# Fitting a minibinder to a VOC family protein

Target, a VOC family protein from Bacillota (possibly a single domain of it): MKVKVQYTTIIVKNLDESVKFYREVLGFTEGYHVDLPDGQITIMNSDGGASIELIENKSFNIGMYSVGTDVDNLDEVVGHLKEKGYQTTGPVIPTSVGKMTFVEDPSGNRICLIEHSKEYKAKYM

Starting minibinder, 67 residues: MSEELLKLKARLSKVMSEFLPDSHAKIVLTWMIYQIKDDEALRRYARKFAELFGDEAEELIKKVLEE

The two are predicted to dock like this:
Amino acid sequence: MKVKVQYTTIIVKNLDESVKFYREVLGFTEGYHVDLPDGQITIMNSDGGASIELIENKSFNIGMYSVGTDVDNLDEVVGHLKEKGYQTTGPVIPTSVGKMTFVEDPSGNRICLIEHSKEYKAKYM
Amino acid sequence: MSEELLKLKARLSKVMSEFLPDSHAKIVLTWMIYQIKDDEALRRYARKFAELFGDEAEELIKKVLEE
Repeated sequence: MKVKVQYTTIIVKNLDESVKFYREVLGFTEGYHVDLPDGQITIMNSDGGASIELIENKSFNIGMYSVGTDVDNLDEVVGHLKEKGYQTTGPVIPTSVGKMTFVEDPSGNRICLIEHSKEYKAKYM
Repeated sequence: MSEELLKLKARLSKVMSEFLPDSHAKIVLTWMIYQIKDDEALRRYARKFAELFGDEAEELIKKVLEE
């Protein structure tokens, strides 16, 4: 069972200001930007490491939201969590590229567990 | 959450994801859709998405919403 950290999701008050800080002060590289009906997303890429995902959305509290992780087999991870006395905070949710769920660590921090589909892995390996 | 609402979320997430640039954006969209509590709010979100992403998105989303 391997779990790889892919990104940290941060809810920000003003996306343009935060992107400027990460790009110009900390030296991240701006990746994609997406406008959505209720907010905006910009990914900030680091050199060889996990990315920072900045989200402006008034429906979420400002601050660190979650750590996003990639897993090879989500059902195995969920089963392992159950054996250790933990459970996901909600159901496994299908996505167009696989499936996902959340678990909380003992302190209540959100960990997103993401499995990419076999089709996605074959195309983007 | 009702089975009908979950089915609509899944169908909308699949269609909408095709207009996003990479896998993580699709994952975030799916999570945001799953946070929506009722059918009317979900349909309103979908129509706004269609307005943002143009005529092809409007056509495909309209088909999902009409079922």

The site lay mostly on the target's strands, where nonpolar residues such as Ile41, Ile55, Met100 and Ile114 mixed with Tyr7, Tyr32 and Glu53. Binder helix 2 rested on this surface. The loop preceding it met target Tyr32 and Val34, helix 3 covered the target loop from Leu36 to Asp38, and helix 1 reached target Ser96.

All structures and outcomes described here were predicted by a model, not observed in experiments. Each variant was built on the running best, initially the starting design, and compared with it.

## Around target Tyr32 and Val34

The first variant carried F53L in helix 3, where binder Phe53 only grazed target Val34 and Asp35. Compared with the running best, it showed a large loss of predicted affinity. Leu53 made no lasting contact, binder Ala25 lost its hold on target Tyr32, and binder Ser17 lost its hydrogen bond to target Ser96. The aromatic ring may have braced the binder's shape, an effect reaching beyond its own contacts.

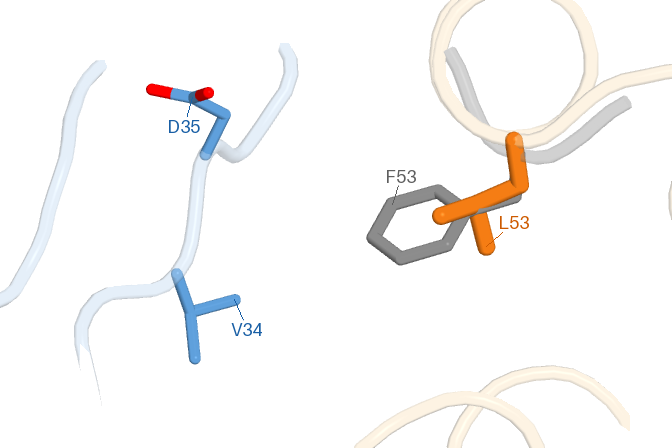
F53L beside target Val34 and Asp35, with the old side chain in gray, the new one in orange and target residues in blue. In every panel, a dashed line is a polar contact in that particular model; the text goes by what most predictions agree on, which may be fewer bonds.

S23W+H24W+V28M altered helix 2. Ser23 had hydrogen-bonded to target His116 and Tyr120, His24 to target Tyr7 and Glu53, and Val28 had touched target Ile41. In the model, these substitutions left the binder much worse at binding. The larger side chains reached more of the target, but all those hydrogen bonds disappeared. Added bulk apparently did not repay the lost polar pairing, although no single substitution could be blamed.

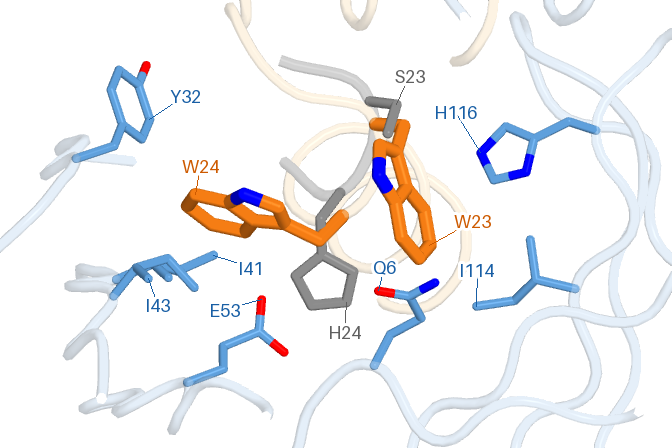
S23W and H24W among target Gln6, Tyr32, Glu53 and His116.

A25L+K26I+Y45E replaced Ala25, which lay against target Tyr32 and bonded to it through the backbone, Lys26, which touched target Val97, and Tyr45, which covered target Pro37 and Asp38. Predicted binding moved sharply downward. The binder could not be placed reliably, so there were no new contacts to examine. Leucine may have been too large, or Glu45 may have been repelled by target Asp38.

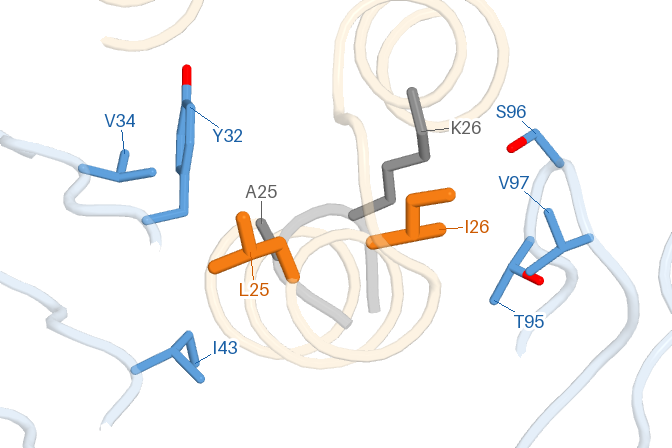
A25L and K26I near target Tyr32, Ile43 and Val97.

P21G removed a loop proline that rested on target Tyr32 and Val34. With this substitution, the binder was predicted to rank above the running best. The Gly21 backbone hydrogen-bonded to target Tyr32, and binder Leu29 and Phe53 settled against target Leu36 and Val34, respectively, although binder Ser23 and Ala25 each lost a hydrogen bond. Glycine allows backbone angles that proline forbids, which probably let the loop fit better. P21G was carried forward.

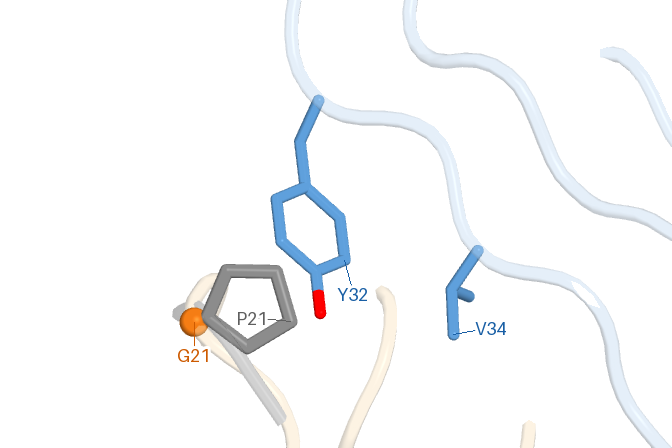
P21G beside target Tyr32 and Val34.

In the updated design, binder Leu20 touched target Val34, His24 touched target Tyr7, and Ala25 touched target Tyr32. The variant carrying L20I+H24Y+A25V showed a gain in predicted affinity over the running best. Ile20 met target Tyr32, while Val25 reached target Tyr32, Ile41 and Ile43. Tyr24 lay among target Gln6, Tyr7, Ile114 and His116 and hydrogen-bonded to target Asp70, and Ser23 regained its bond to target His116. Fuller packing and a new polar anchor plausibly contributed, but their shares could not be separated. All three substitutions were kept.

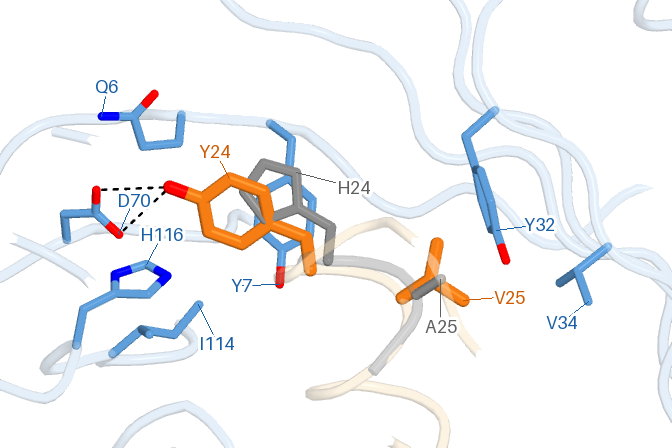
H24Y and A25V with target Tyr7, Tyr32, Asp70 and His116.

## Along target Ile93 to Met100

S17T added a methyl group to a helix 1 serine that by then only brushed target Ser96. In the model, it appeared to leave the binder no better or worse. Thr17 formed a hydrogen bond to that serine, but a bond at the rim may merely replace one to water. The running best retained Ser17.

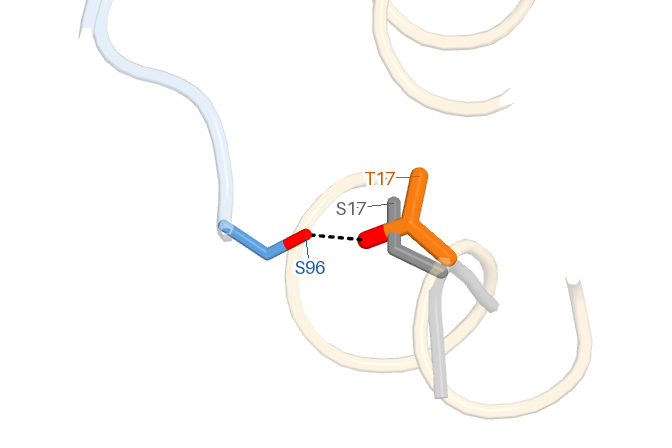
S17T next to target Ser96.

I27F changed a helix 2 residue seated among target Thr95, Val97, Met100 and Ile114. Per the model, binding fell steeply, and no dependable bound arrangement emerged. Both side chains are hydrophobic, so shape was the likely difficulty: a hollow suited to branched isoleucine need not accept a larger, rigid ring.

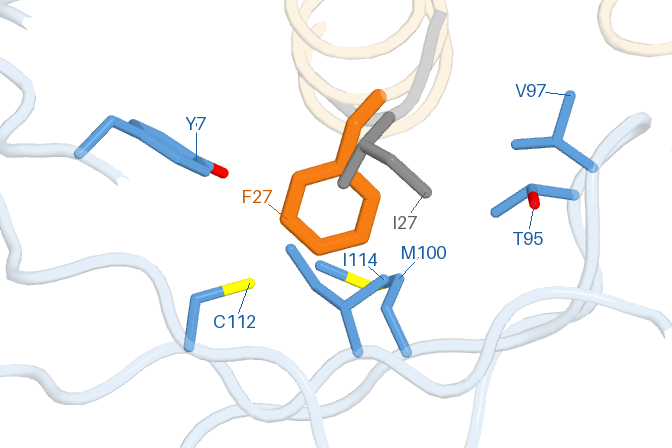
I27F laid onto the earlier design's pose, among target Thr95, Val97, Met100 and Ile114.

Y34F removed the hydroxyl from binder Tyr34, which leaned on target Ile93. The variant ranked alongside the running best in predicted binding and was not adopted. Phe34 kept the same contact, suggesting that the hydroxyl had added little.

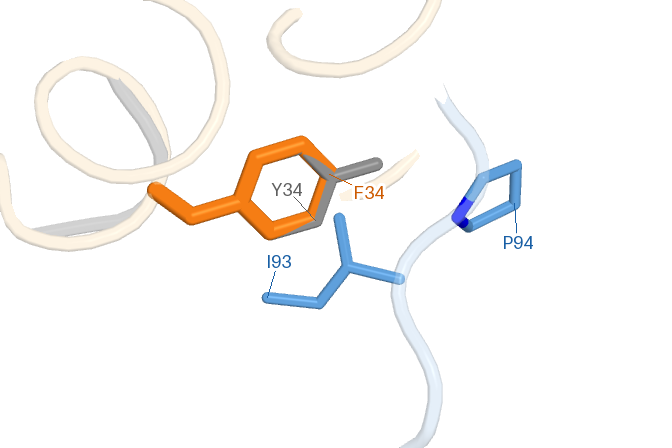
Y34F beside target Ile93 and Pro94.

## Helix 2 and its neighbours over the strands

G21A+S23Y+L29M replaced Gly21, whose backbone bonded to target Tyr32, Ser23, which bonded to target His116 and Tyr120, and Leu29, which touched target Leu36. This variant showed a large loss of computed affinity. The model found no convincing placement, leaving the cause uncertain. Tyrosine may have crowded position 23, as tryptophan perhaps had earlier, and alanine may have restricted the loop.

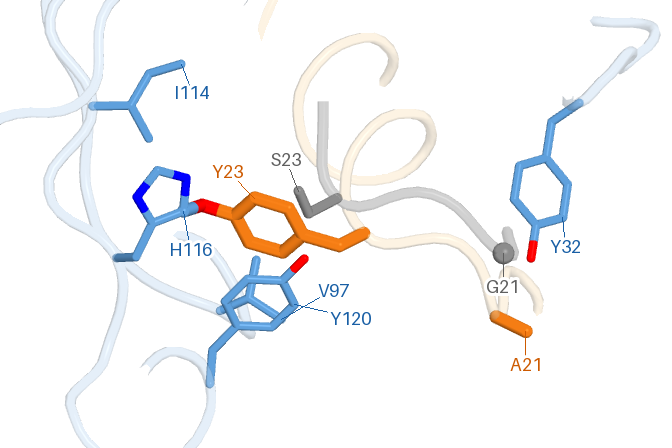
S23Y and G21A with target Tyr32, His116 and Tyr120.

V28Q put a polar amide where binder Val28 sat against target Glu53 and Ile55. The substitution left the modelled binder far worse at binding. Gln28 touched target Thr95 and Met100 instead, and the whole binder docked differently. A longer side chain probably could not be housed in the space that compact valine had occupied.

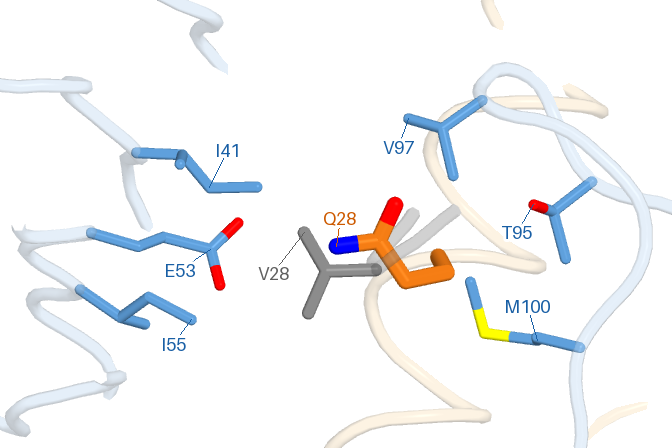
V28Q with target Glu53, Ile55, Thr95 and Met100.

V25M+Y45W+F53V spanned two helices. Val25 had contacted target Tyr32, Ile41 and Ile43, Tyr45 had covered target Pro37 and Asp38, and Phe53 had met target Val34 and Leu36. Predicted binding dropped far below that of the running best, and the complex could not be modelled with confidence. Methionine may have overfilled position 25, while removing the ring at position 53 echoed F53L.

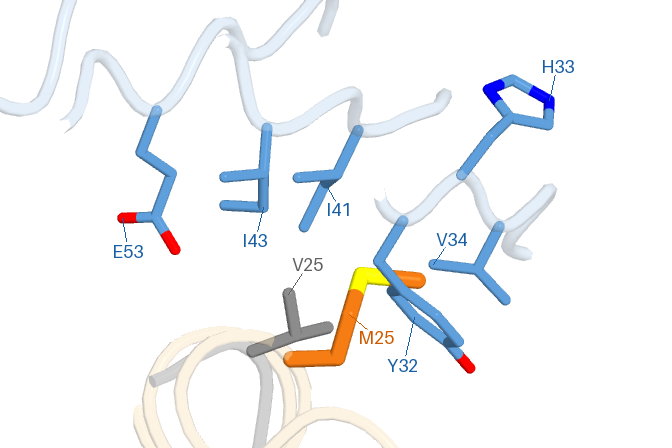
V25M laid onto the earlier design's pose, near target Tyr32, Ile41 and Ile43.

Y24E+V28F+W31S replaced Tyr24, the partner of target Asp70, Val28, which adjoined target Glu53 and Ile55, and Trp31, which bonded to target Tyr65 and lay on target Ile93, Met100 and Phe102. The variant was predicted to rank far below the running best. In a different docking arrangement, Glu24 bonded to target Tyr7 but approached the like charge of target Glu53. Phe28 found new partners, and Ser31 touched only target Val34. Charge repulsion and loss of the broad indole surface were both plausible causes.

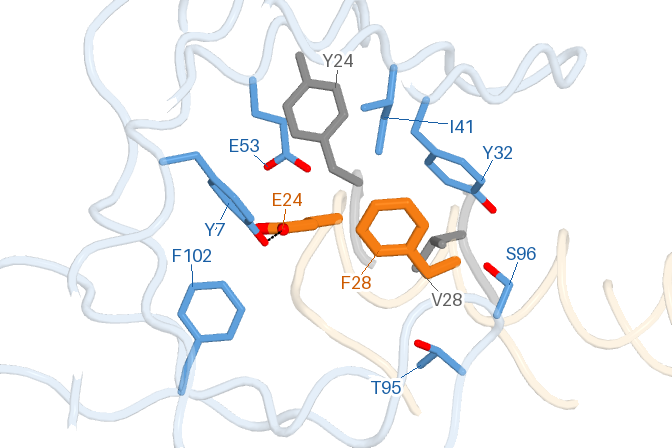
Y24E and V28F near target Tyr7, Tyr32, Glu53 and Ser96, with the old binder laid onto the new pose.

## The flanking helices and target loops

A41K placed a charge on helix 3, where binder Ala41 had no stable contact with the target. Predicted affinity showed essentially no change. Lys41 found no steady partner either, presumably because it lay too far from the site, and it was not retained.

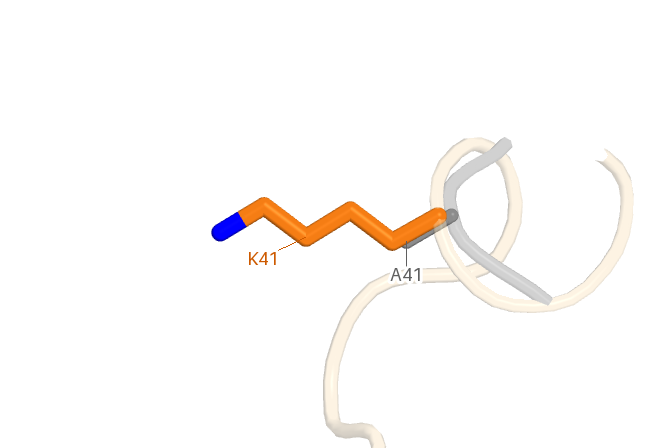
A41K, with no target residue close enough to be drawn.

S17R+K26E+F49N altered Ser17, which skimmed target Ser96, Lys26, which touched target Val97, and Phe49, which covered target Leu36 and Pro37. In the model, the binder became much worse at binding. Arg17 bonded to the backbone of target Pro94 and Glu26 to target Ser96, but the binder shifted. Asn49 lost target Leu36, and binder Ile20 and Gly21 lost target Tyr32. The new hydrogen bonds seemingly could not compensate for the disturbed fit.

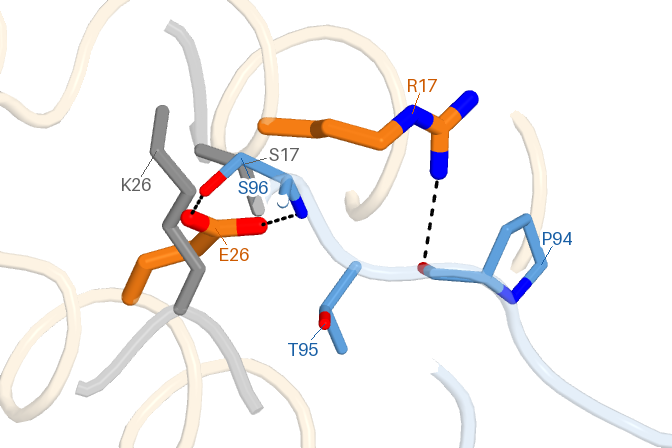
K26E and S17R beside target Pro94, Thr95 and Ser96, with the old binder laid onto the new pose.

Y34V removed the binder ring that rested on target Ile93. Computed binding moved neither clearly up nor down, and tyrosine stayed. The valine still reached target Ile93. Together with Y34F, this suggested that a modest nonpolar contact sufficed there.

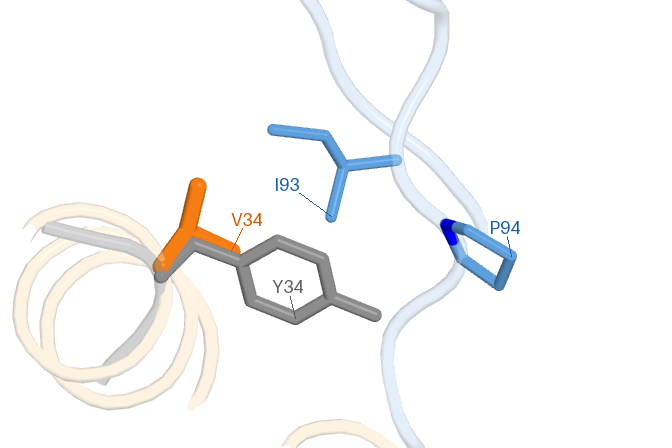
Y34V beside target Ile93 and Pro94.

Y45W enlarged the helix 3 ring lying over target Pro37 and Asp38. The model ranked this variant about level with the running best, which was kept. Trp45 preserved both contacts and added a hydrogen bond to target Asp38, perhaps too exposed to matter. This result also pointed to V25M or F53V as the likelier source of the loss with V25M+Y45W+F53V.

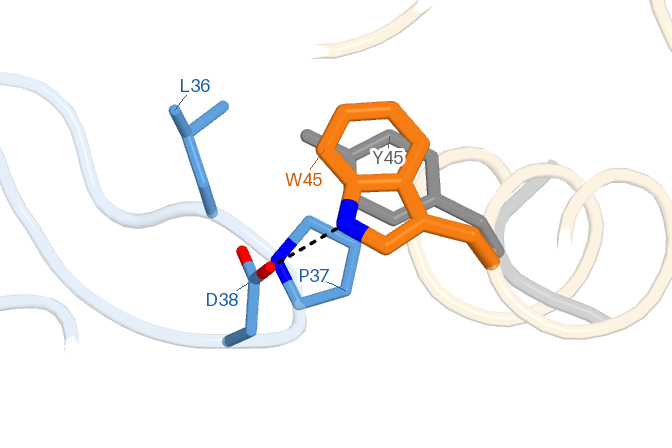
Y45W over target Leu36, Pro37 and Asp38.

## The patch at target Ile41 and Ile43

V25R introduced a long, charged side chain where binder Val25 nestled against target Tyr32, Ile41 and Ile43. Relative to the running best, the variant showed a large loss of predicted affinity. No reliable complex was obtained. Arginine was probably too large for this mostly nonpolar patch, and burying its charge would have been costly.

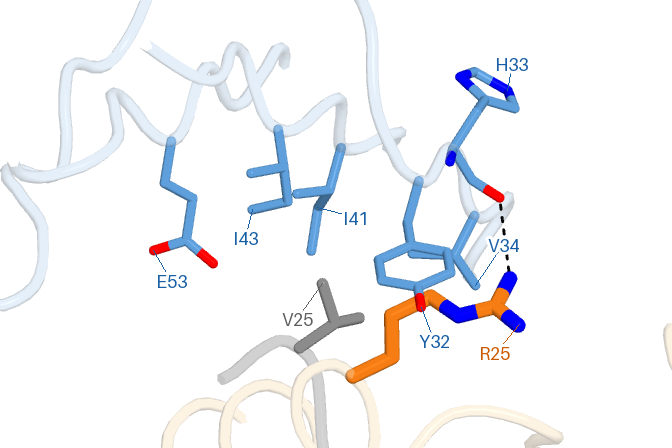
V25R laid onto the earlier design's pose, near target Tyr32, Ile41, Ile43 and Glu53.

## The whole interface

The best design overall carried L20I+P21G+H24Y+A25V. It ranked far above the starting design in predicted binding, and its interface was modelled with confidence.

Final sequence: MSEELLKLKARLSKVMSEFIGDSYVKIVLTWMIYQIKDDEALRRYARKFAELFGDEAEELIKKVLEE

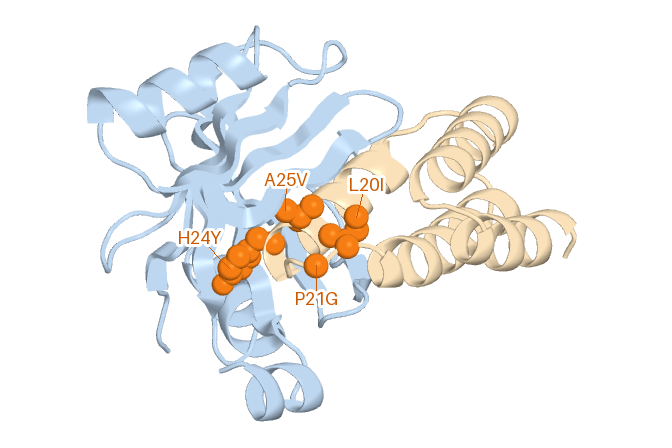
The final complex, with the target in pale blue, the binder in pale orange and side chains that differ from the start as orange spheres.

The predictions favored an interface carried by helix 2 and the loop before it. In that loop they preferred glycine to proline at binder position 21, with its backbone bonded to target Tyr32. They also favored, as a group, Ile20, a Tyr24 able to reach target Asp70, and a compact Val25. Branched nonpolar residues suited binder positions 27 and 28. The best design further retained a small hydrogen-bonding Ser23 and a broad Trp31, though these were only ever changed alongside other residues. On helix 3, it kept Phe49 and Phe53 against the target stretch from Val34 to Pro37.

Binder positions 17, 34, 41 and 45 tolerated the single substitutions tried, but extra hydrogen bonds at the rim brought no predicted gain. The clearest things to avoid were arginine at position 25, phenylalanine at 27, glutamine at 28 and leucine at 53. Combined substitutions also cautioned against bulky rings at position 23 and an acid at position 24, near target Glu53. Overall, the predictions favored side chains matched in size and polarity to their patch of the target over those that simply touched more of it.